Researcher: The target is a bacterial CYTH domain-containing protein, and the binder is a nanobody. Both are numbered sequentially along the chain, with no antibody numbering scheme.

Target: MGLEIERKFLVNHTLWQPSDNGILYRQGYIYTHNGNTVRVRIAGNKGYLTLKGKTKGSVRSEFEYEIPLDDAGEMLDTLCDRPLIEKIRFKQKIGELTWEIDNFLGENQGLTLAEVELKNENQKVILPSWVTEEVTHDRRYYNSNLAKNPYSKW

Starting nanobody: QVQLQESGGGLVQPGGSLTLSCAASGYTRNIFKYGWFRQAPGKENEGVAAIFTRNGKTTYADSVKGRFTISRDNAKDTVYLRMNSLKPEDTAIYYCASWKVDYAAATLYKYWGQGTQVTVSS

Modelled complex:
Amino acid sequence: MGLEIERKFLVNHTLWQPSDNGILYRQGYIYTHNGNTVRVRIAGNKGYLTLKGKTKGSVRSEFEYEIPLDDAGEMLDTLCDRPLIEKIRFKQKIGELTWEIDNFLGENQGLTLAEVELKNENQKVILPSWVTEEVTHDRRYYNSNLAKNPYSKW
Amino acid sequence: QVQLQESGGGLVQPGGSLTLSCAASGYTRNIFKYGWFRQAPGKENEGVAAIFTRNGKTTYADSVKGRFTISRDNAKDTVYLRMNSLKPEDTAIYYCASWKVDYAAATLYKYWGQGTQVTVSS
Repeated sequence: MGLEIERKFLVNHTLWQPSDNGILYRQGYIYTHNGNTVRVRIAGNKGYLTLKGKTKGSVRSEFEYEIPLDDAGEMLDTLCDRPLIEKIRFKQKIGELTWEIDNFLGENQGLTLAEVELKNENQKVILPSWVTEEVTHDRRYYNSNLAKNPYSKW
Repeated sequence: QVQLQESGGGLVQPGGSLTLSCAASGYTRNIFKYGWFRQAPGKENEGVAAIFTRNGKTTYADSVKGRFTISRDNAKDTVYLRMNSLKPEDTAIYYCASWKVDYAAATLYKYWGQGTQVTVSS
């Protein structure tokens, strides 16, 4: 796999509305230490195992593998810290970039985050009108940290 | 299926108040958010307020903050929009909406009510 280059933003709730193409994500963390994570995820009907390294700037190492759905389910039930992260992810293409907008559920209800994956760290991003504050470096908004300290407790 | 029925609209003078109600019926399990939207003549539909079902957190459009309050009666599956300090620009058809997660299909459904007219005469 390789490097993940991401920017993350808060969303103006009056300007952005969910579309009809949202996908349910359920994910949990087996390991979180010094910015490294081991994550299990079910997205729709596909399971994933993901290893991510520590974020440096907008960049972090990411290695993601599709795994059997039944294995992902068992890993979420037995190997991951609770509670799990649940969210509906929407994808929206704007120019050459695909934006991923996450409406969080459960303990993180009320939070909506937008992310964009970049080809390189210096790629210019034309911000949609519904983007507000950039939170790329605010660790509270990392999914691994939301699993430990959900939005409901802020 | 979810059915949403709005009520409480009407004619009111500037500075007045109204409270809208939205009763949800049918299979309402797994609704995670309710919202109020409005559409004035010749204008696009705009979000007004939303409330999340698990934690009661609310959000508002800037144009109504401090004047409108969304709330929910969990026992009755009813959502309210209390509108104070009404202005002529608040004149619109107000719609209730709900978002429901379908865990089996791993997707989200949105349901709309029929709308209720609010008219603020100058």

What is the site like?

Modeller: It combines strands, loops and short helical stretches. Hydrophobic target residues such as L24, I88, F90 and L105 lie alongside a polar loop bearing E107 and Q109. Every structure and every effect on binding here comes from computation, not from measurement. Each mutant is built on the incumbent, the best design so far, and compared with it.

Researcher: Start with A106G, in the nanobody's CDR3. The alanine rests against target G44 and makes a backbone hydrogen bond with target L24.

Modeller: The mutant ranks about level, so the starting design stays. The G44 contact goes, the L24 bond survives, and nanobody T53 gains a backbone bond to target Q109. The methyl group seems dispensable, perhaps because the main chain does the work.

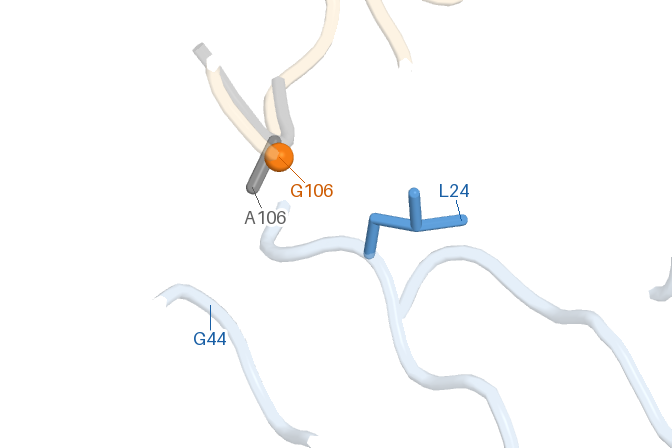
A106G near target L24 and G44, with the old side chain in gray, the new in orange and target residues in blue. Only one of the repeated predictions is pictured each time, with dashes for its possible hydrogen bonds; the description keeps to bonds found in a majority of the models.

Researcher: What about R54K/Y103G? In CDR2, R54 forms a salt bridge with target E107, lies against G106 and Q109, and bonds to Q109 through its backbone. In CDR3, Y103 touches target L24.

Modeller: It ranks lower, with no reliable placement on the target. Lysine keeps the charge but lacks arginine's broad hydrogen-bonding group, and glycine removes a ring. Either could be responsible.

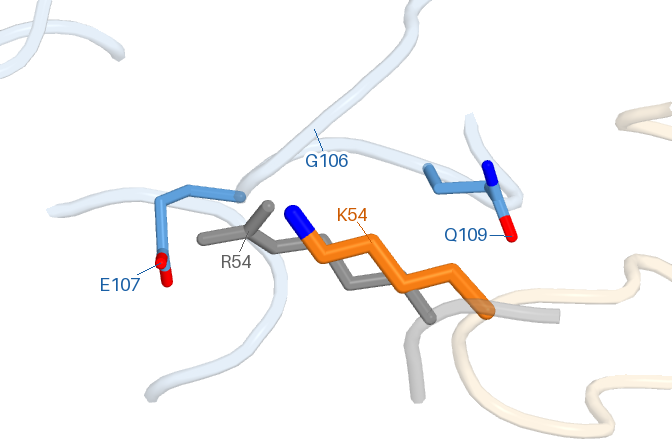
R54K with target G106, E107 and Q109.

Researcher: F52, in CDR2, lies against target Q109 and G110. How does F52D fare?

Modeller: Predicted binding is worse, and the pose becomes uncertain. Glycine leaves the target's backbone exposed, a good resting place for a flat ring. A short, charged aspartate probably cannot cover that surface.

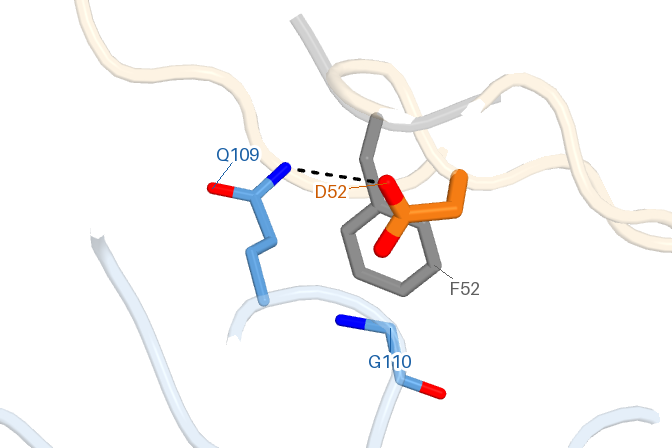
F52D beside target Q109 and G110.

Researcher: And F52K, putting a positive charge where that ring meets target Q109 and G110?

Modeller: This also ranks lower, without a dependable pose. Both charges do poorly, which suggests that the sign of the charge is not the issue.

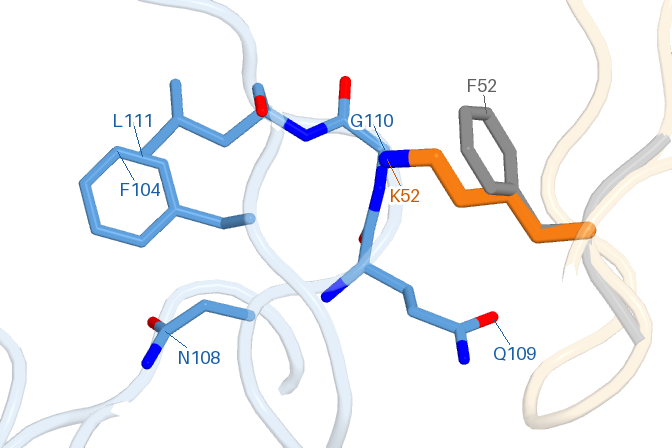
F52K laid onto the earlier design's pose, near target N108, Q109, G110 and L111.

Researcher: K100 in CDR3 has no consistent contact with the target. What does K100Y do?

Modeller: The mutant is predicted to bind worse, and no clear binding arrangement emerges. Contacts do not explain this, though an effect on the shape of CDR3 is possible.

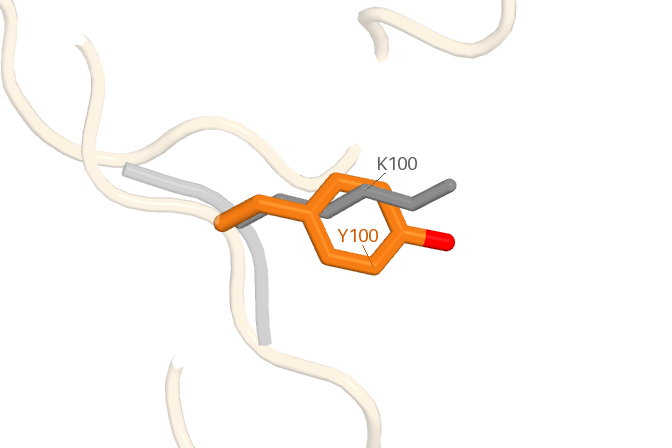
K100Y, with no target residue near enough to draw.

Researcher: Take R54F, replacing the arginine that pairs with target E107 and touches G106 and Q109.

Modeller: It falls below the incumbent and cannot be placed with confidence. Phenylalanine offers bulk but neither charge nor side-chain hydrogen bonds, so it likely suits this acidic, polar loop poorly.

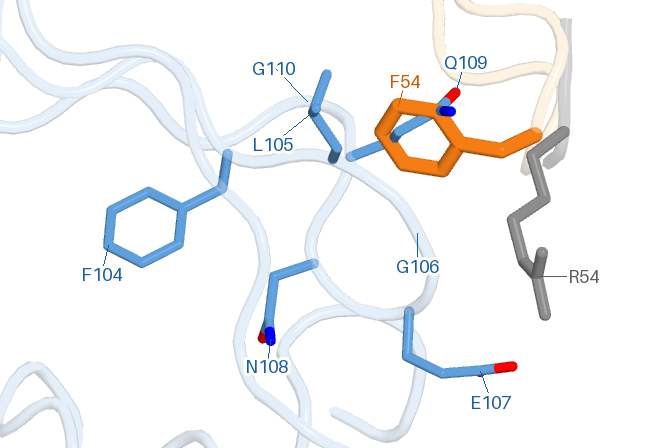
R54F laid onto the earlier design's pose, by the target loop containing G106, E107 and Q109.

Researcher: Back to the phenylalanine over target Q109 and G110. What happens with F52R?

Modeller: The ranking drops, and the complex is poorly defined. Arginine has a flat tip, but it is charged and sits on a flexible chain, apparently a poor substitute for the ring.

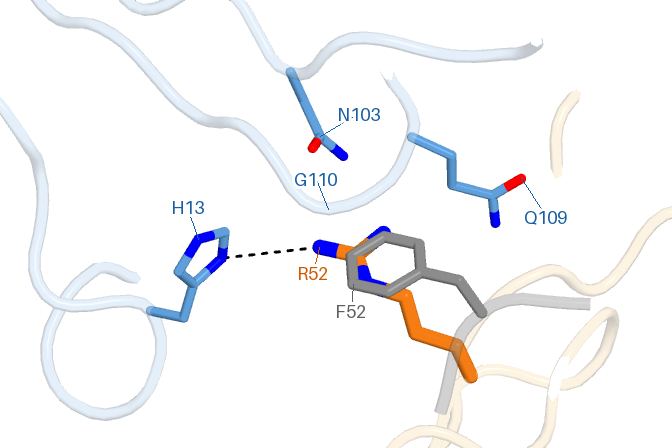
F52R among target H13, N103, Q109 and G110.

Researcher: F52H puts a different ring against the same two target residues.

Modeller: It too is predicted to bind worse, with no trustworthy pose. Histidine is smaller and more polar than phenylalanine. Taken together, the substitutions suggest that this spot wants a sizeable hydrophobic face.

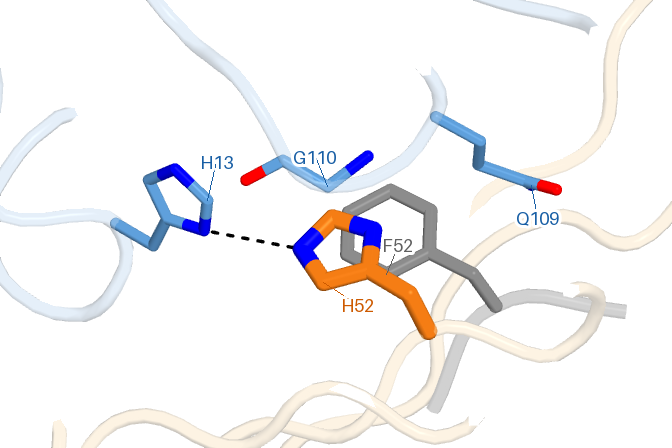
F52H with target H13, Q109 and G110.

Researcher: In CDR3, L108 nestles against target I88 and F90. What about L108P?

Modeller: That ranks lower, and its position on the target is unresolved. Proline has less reach toward the hydrophobic pair and constrains the backbone. Either might matter in this version of the loop.

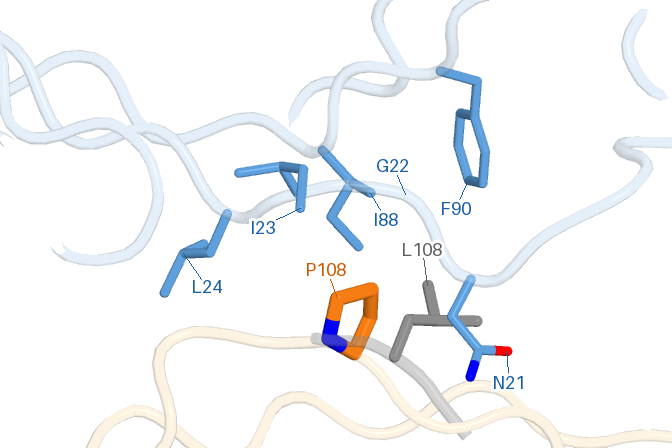
L108P near target N21, G22, I88 and F90.

Researcher: A106Y enlarges the alanine that touches target G44 and bonds to the backbone of L24.

Modeller: Predicted binding is essentially unchanged, so the incumbent stays. Tyrosine keeps both interactions and also reaches target N45. There appears to be room here, but little reward for filling it.

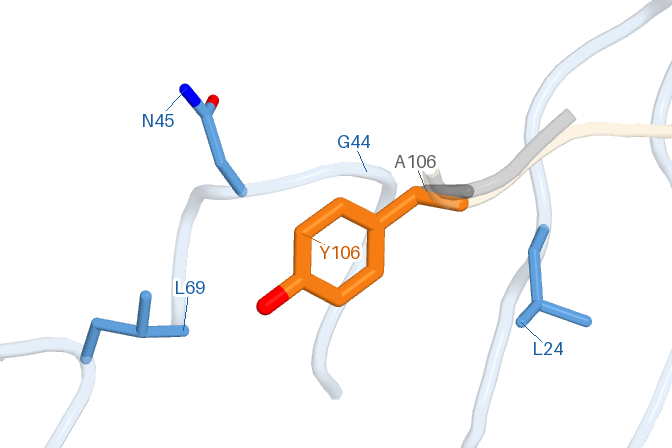
A106Y with target L24, G44, N45 and L69.

Researcher: Consider R54M/Y103N. These replace the salt bridge partner of target E107 and the ring against target L24.

Modeller: The pair ranks lower and yields no convincing pose. Methionine is long but uncharged, while asparagine offers little hydrophobic surface to a leucine. Their effects cannot be separated.

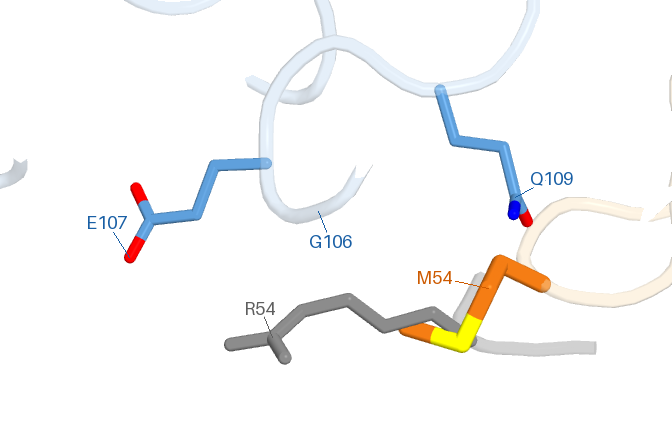
R54M beside target G106, E107 and Q109.

Researcher: In CDR1, F32 leans on target L105. How does F32Y compare?

Modeller: It ranks higher and becomes the incumbent. The ring keeps L105, touches target Q109 and makes a hydrogen bond to target N103, although nanobody K57 loses its bond to target Y151. The added hydroxyl plausibly suits a spot where hydrophobic and polar surfaces meet.

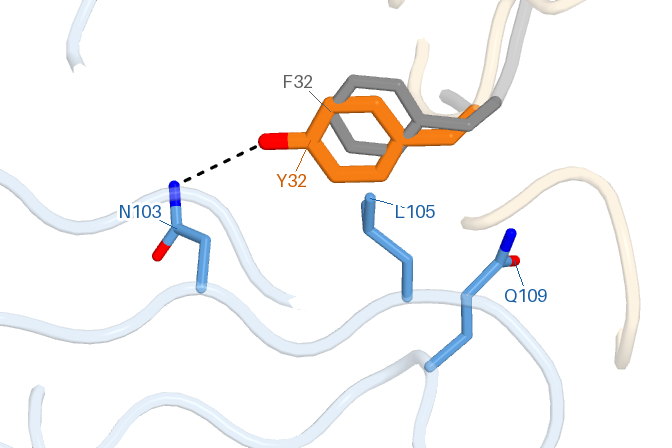
F32Y with target N103, L105 and Q109.

Researcher: With Y32 in place, what about A106N/L108P? A106 still meets target L24 and G44. L108 touches target I88 and F90, and now has a backbone bond with target N21.

Modeller: The ranking is about the same, and the pair is not carried forward. Nanobody N106 touches target L24 and bonds to the backbone of G44, while P108 meets target N21, G22 and I88. The backbone bonds with L24 and N21 go, as do the F90 contact and the hydrogen bonds from nanobody T107. Elsewhere, nanobody K57 regains target Y151 and T59 bonds to target T14. Gains may offset losses. Proline is tolerated this time, but that could reflect Y32, the new asparagine or both.

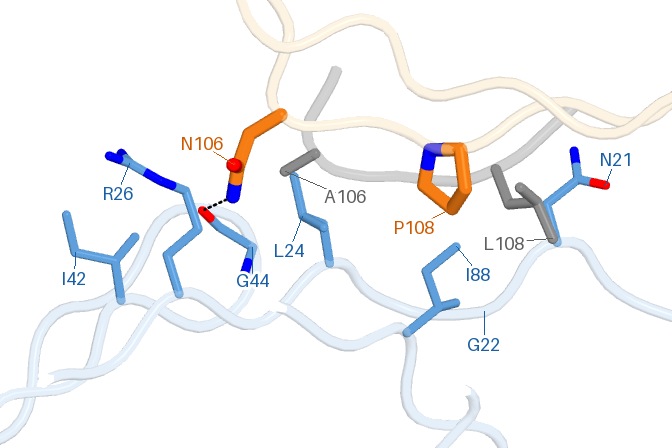
A106N and L108P near target N21, G22, L24, G44 and I88.

Researcher: Then K33I/L108Y. K33 in CDR1 only grazes target H13 and N103, and L108 has its contacts with target N21, I88 and F90.

Modeller: This mutant is predicted to bind far better and takes over as incumbent. I33 settles against target H13, and Y108 lies against N21, I88 and F90, without the backbone bond to N21. Nanobody A50 and T53 gain backbone bonds to target T14 and Q109, respectively. Isoleucine may fit better than a barely engaged charge, and tyrosine may cover the hydrophobic patch more fully. Neither mutation appears alone, so the credit belongs to the pair.

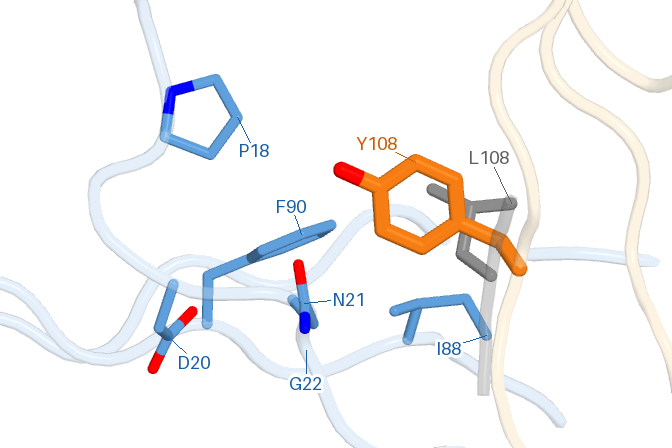
L108Y among target P18, N21, G22, I88 and F90.

Researcher: On that design, Y32 rests against target N103 and L105, and nanobody Y103 against target L24. What does Y32E/Y103R give?

Modeller: It ranks lower. E32 touches only target Q109. R103 leaves L24, forms a salt bridge with target E86 and touches L105. In CDR2, T53 loses its bonds to target Q109, and R54 loses one to target G106 while gaining one to Q109. The new salt bridge seemingly cannot make up for the lost rings and bonds.

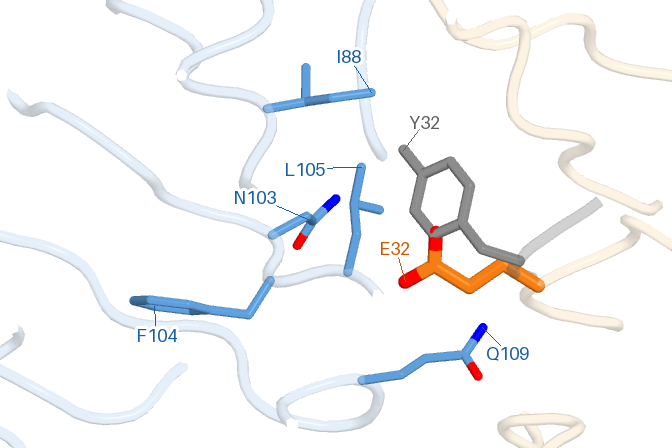
Y32E with target I88, N103, L105 and Q109.

Researcher: Y32G/Y103W changes the same tyrosines, one against target N103 and L105, the other against L24.

Modeller: Predicted binding is far worse, with no credible pose. Glycine strips away the CDR1 ring, a likely cost, but the bulkier tryptophan could also fit badly.

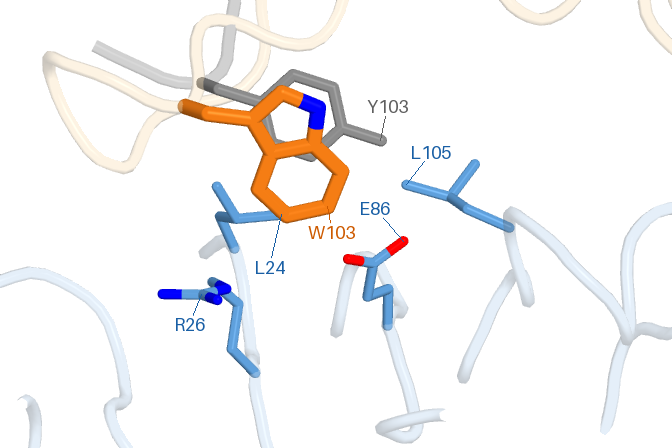
Y103W near target L24, R26, E86 and L105.

Researcher: What about R54Y/Y103N? R54 pairs with target E107, bonds to G106 and Q109, and lies along that loop. Y103 still touches target L24.

Modeller: The mutant ranks far lower, and its docking is uncertain. Tyrosine cannot supply the salt bridge, which fits the other arginine replacements, though the loss of the CDR3 ring may contribute too.

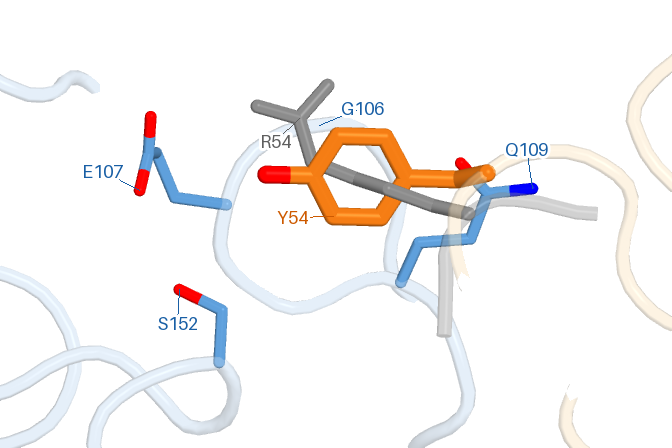
R54Y with target G106, E107, Q109 and S152.

Researcher: Y109 in the nanobody's CDR3 makes no lasting target contact. How does Y109K do?

Modeller: It ranks about level and is not kept. Lysine makes no lasting contact either. Nanobody F37 picks up target Q17, while R54 loses its bond to target G106 and A106 its close fit against target L24. These shifts seem to matter little overall.

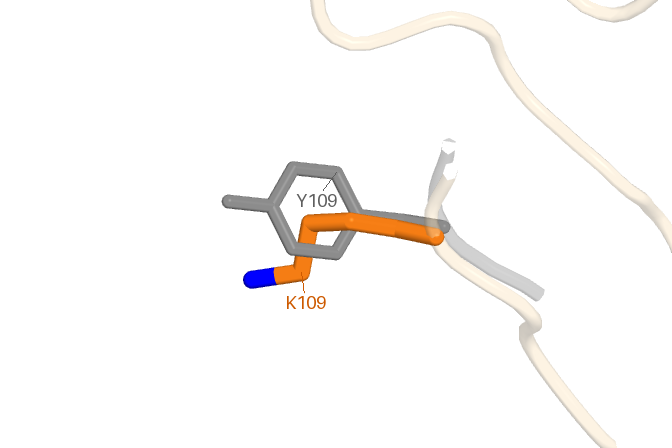
Y109K, with no target residue within drawing range.

Researcher: Which design is best overall?

Modeller: F32Y/K33I/L108Y, which ranks far higher than the start. Its predicted interface is moderately confident.

Final nanobody: QVQLQESGGGLVQPGGSLTLSCAASGYTRNIYIYGWFRQAPGKENEGVAAIFTRNGKTTYADSVKGRFTISRDNAKDTVYLRMNSLKPEDTAIYYCASWKVDYAAATYYKYWGQGTQVTVSS

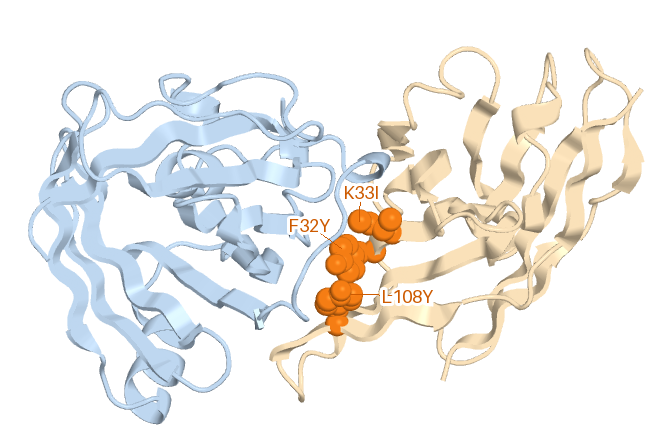
The final complex, with the target in pale blue, the nanobody in pale orange and the side chains changed from the start as orange spheres.

Researcher: What does this target want from a binder?

Modeller: The predictions favor hydrophobic contacts bordered by well-placed polar ones. In CDR2, they favor phenylalanine at 52, over target H13, Q109 and G110, and arginine at 54, against target E107. Nanobody T53, N55 and K57 add hydrogen bonds to the same loop, while A50, T59 and Y60 bond to target T14 or N12.

In CDR1, tyrosine at 32 suits target N103 and L105. Isoleucine at 33, against target H13, is favored together with CDR3 tyrosine at 108, against target I88 and F90. Nanobody Y103, beside target L24, is worth keeping, although it never changes alone. Nanobody position 106 accepts small or large side chains, and 109 accepts lysine, without gain.

The predictions argue against charged or small polar residues at nanobody position 52, replacing R54, and removing the ring at 32, though that last evidence comes from paired mutations. Proline at 108 depends on its context, and K100Y shows that even a residue with no consistent target contact may not be free to change.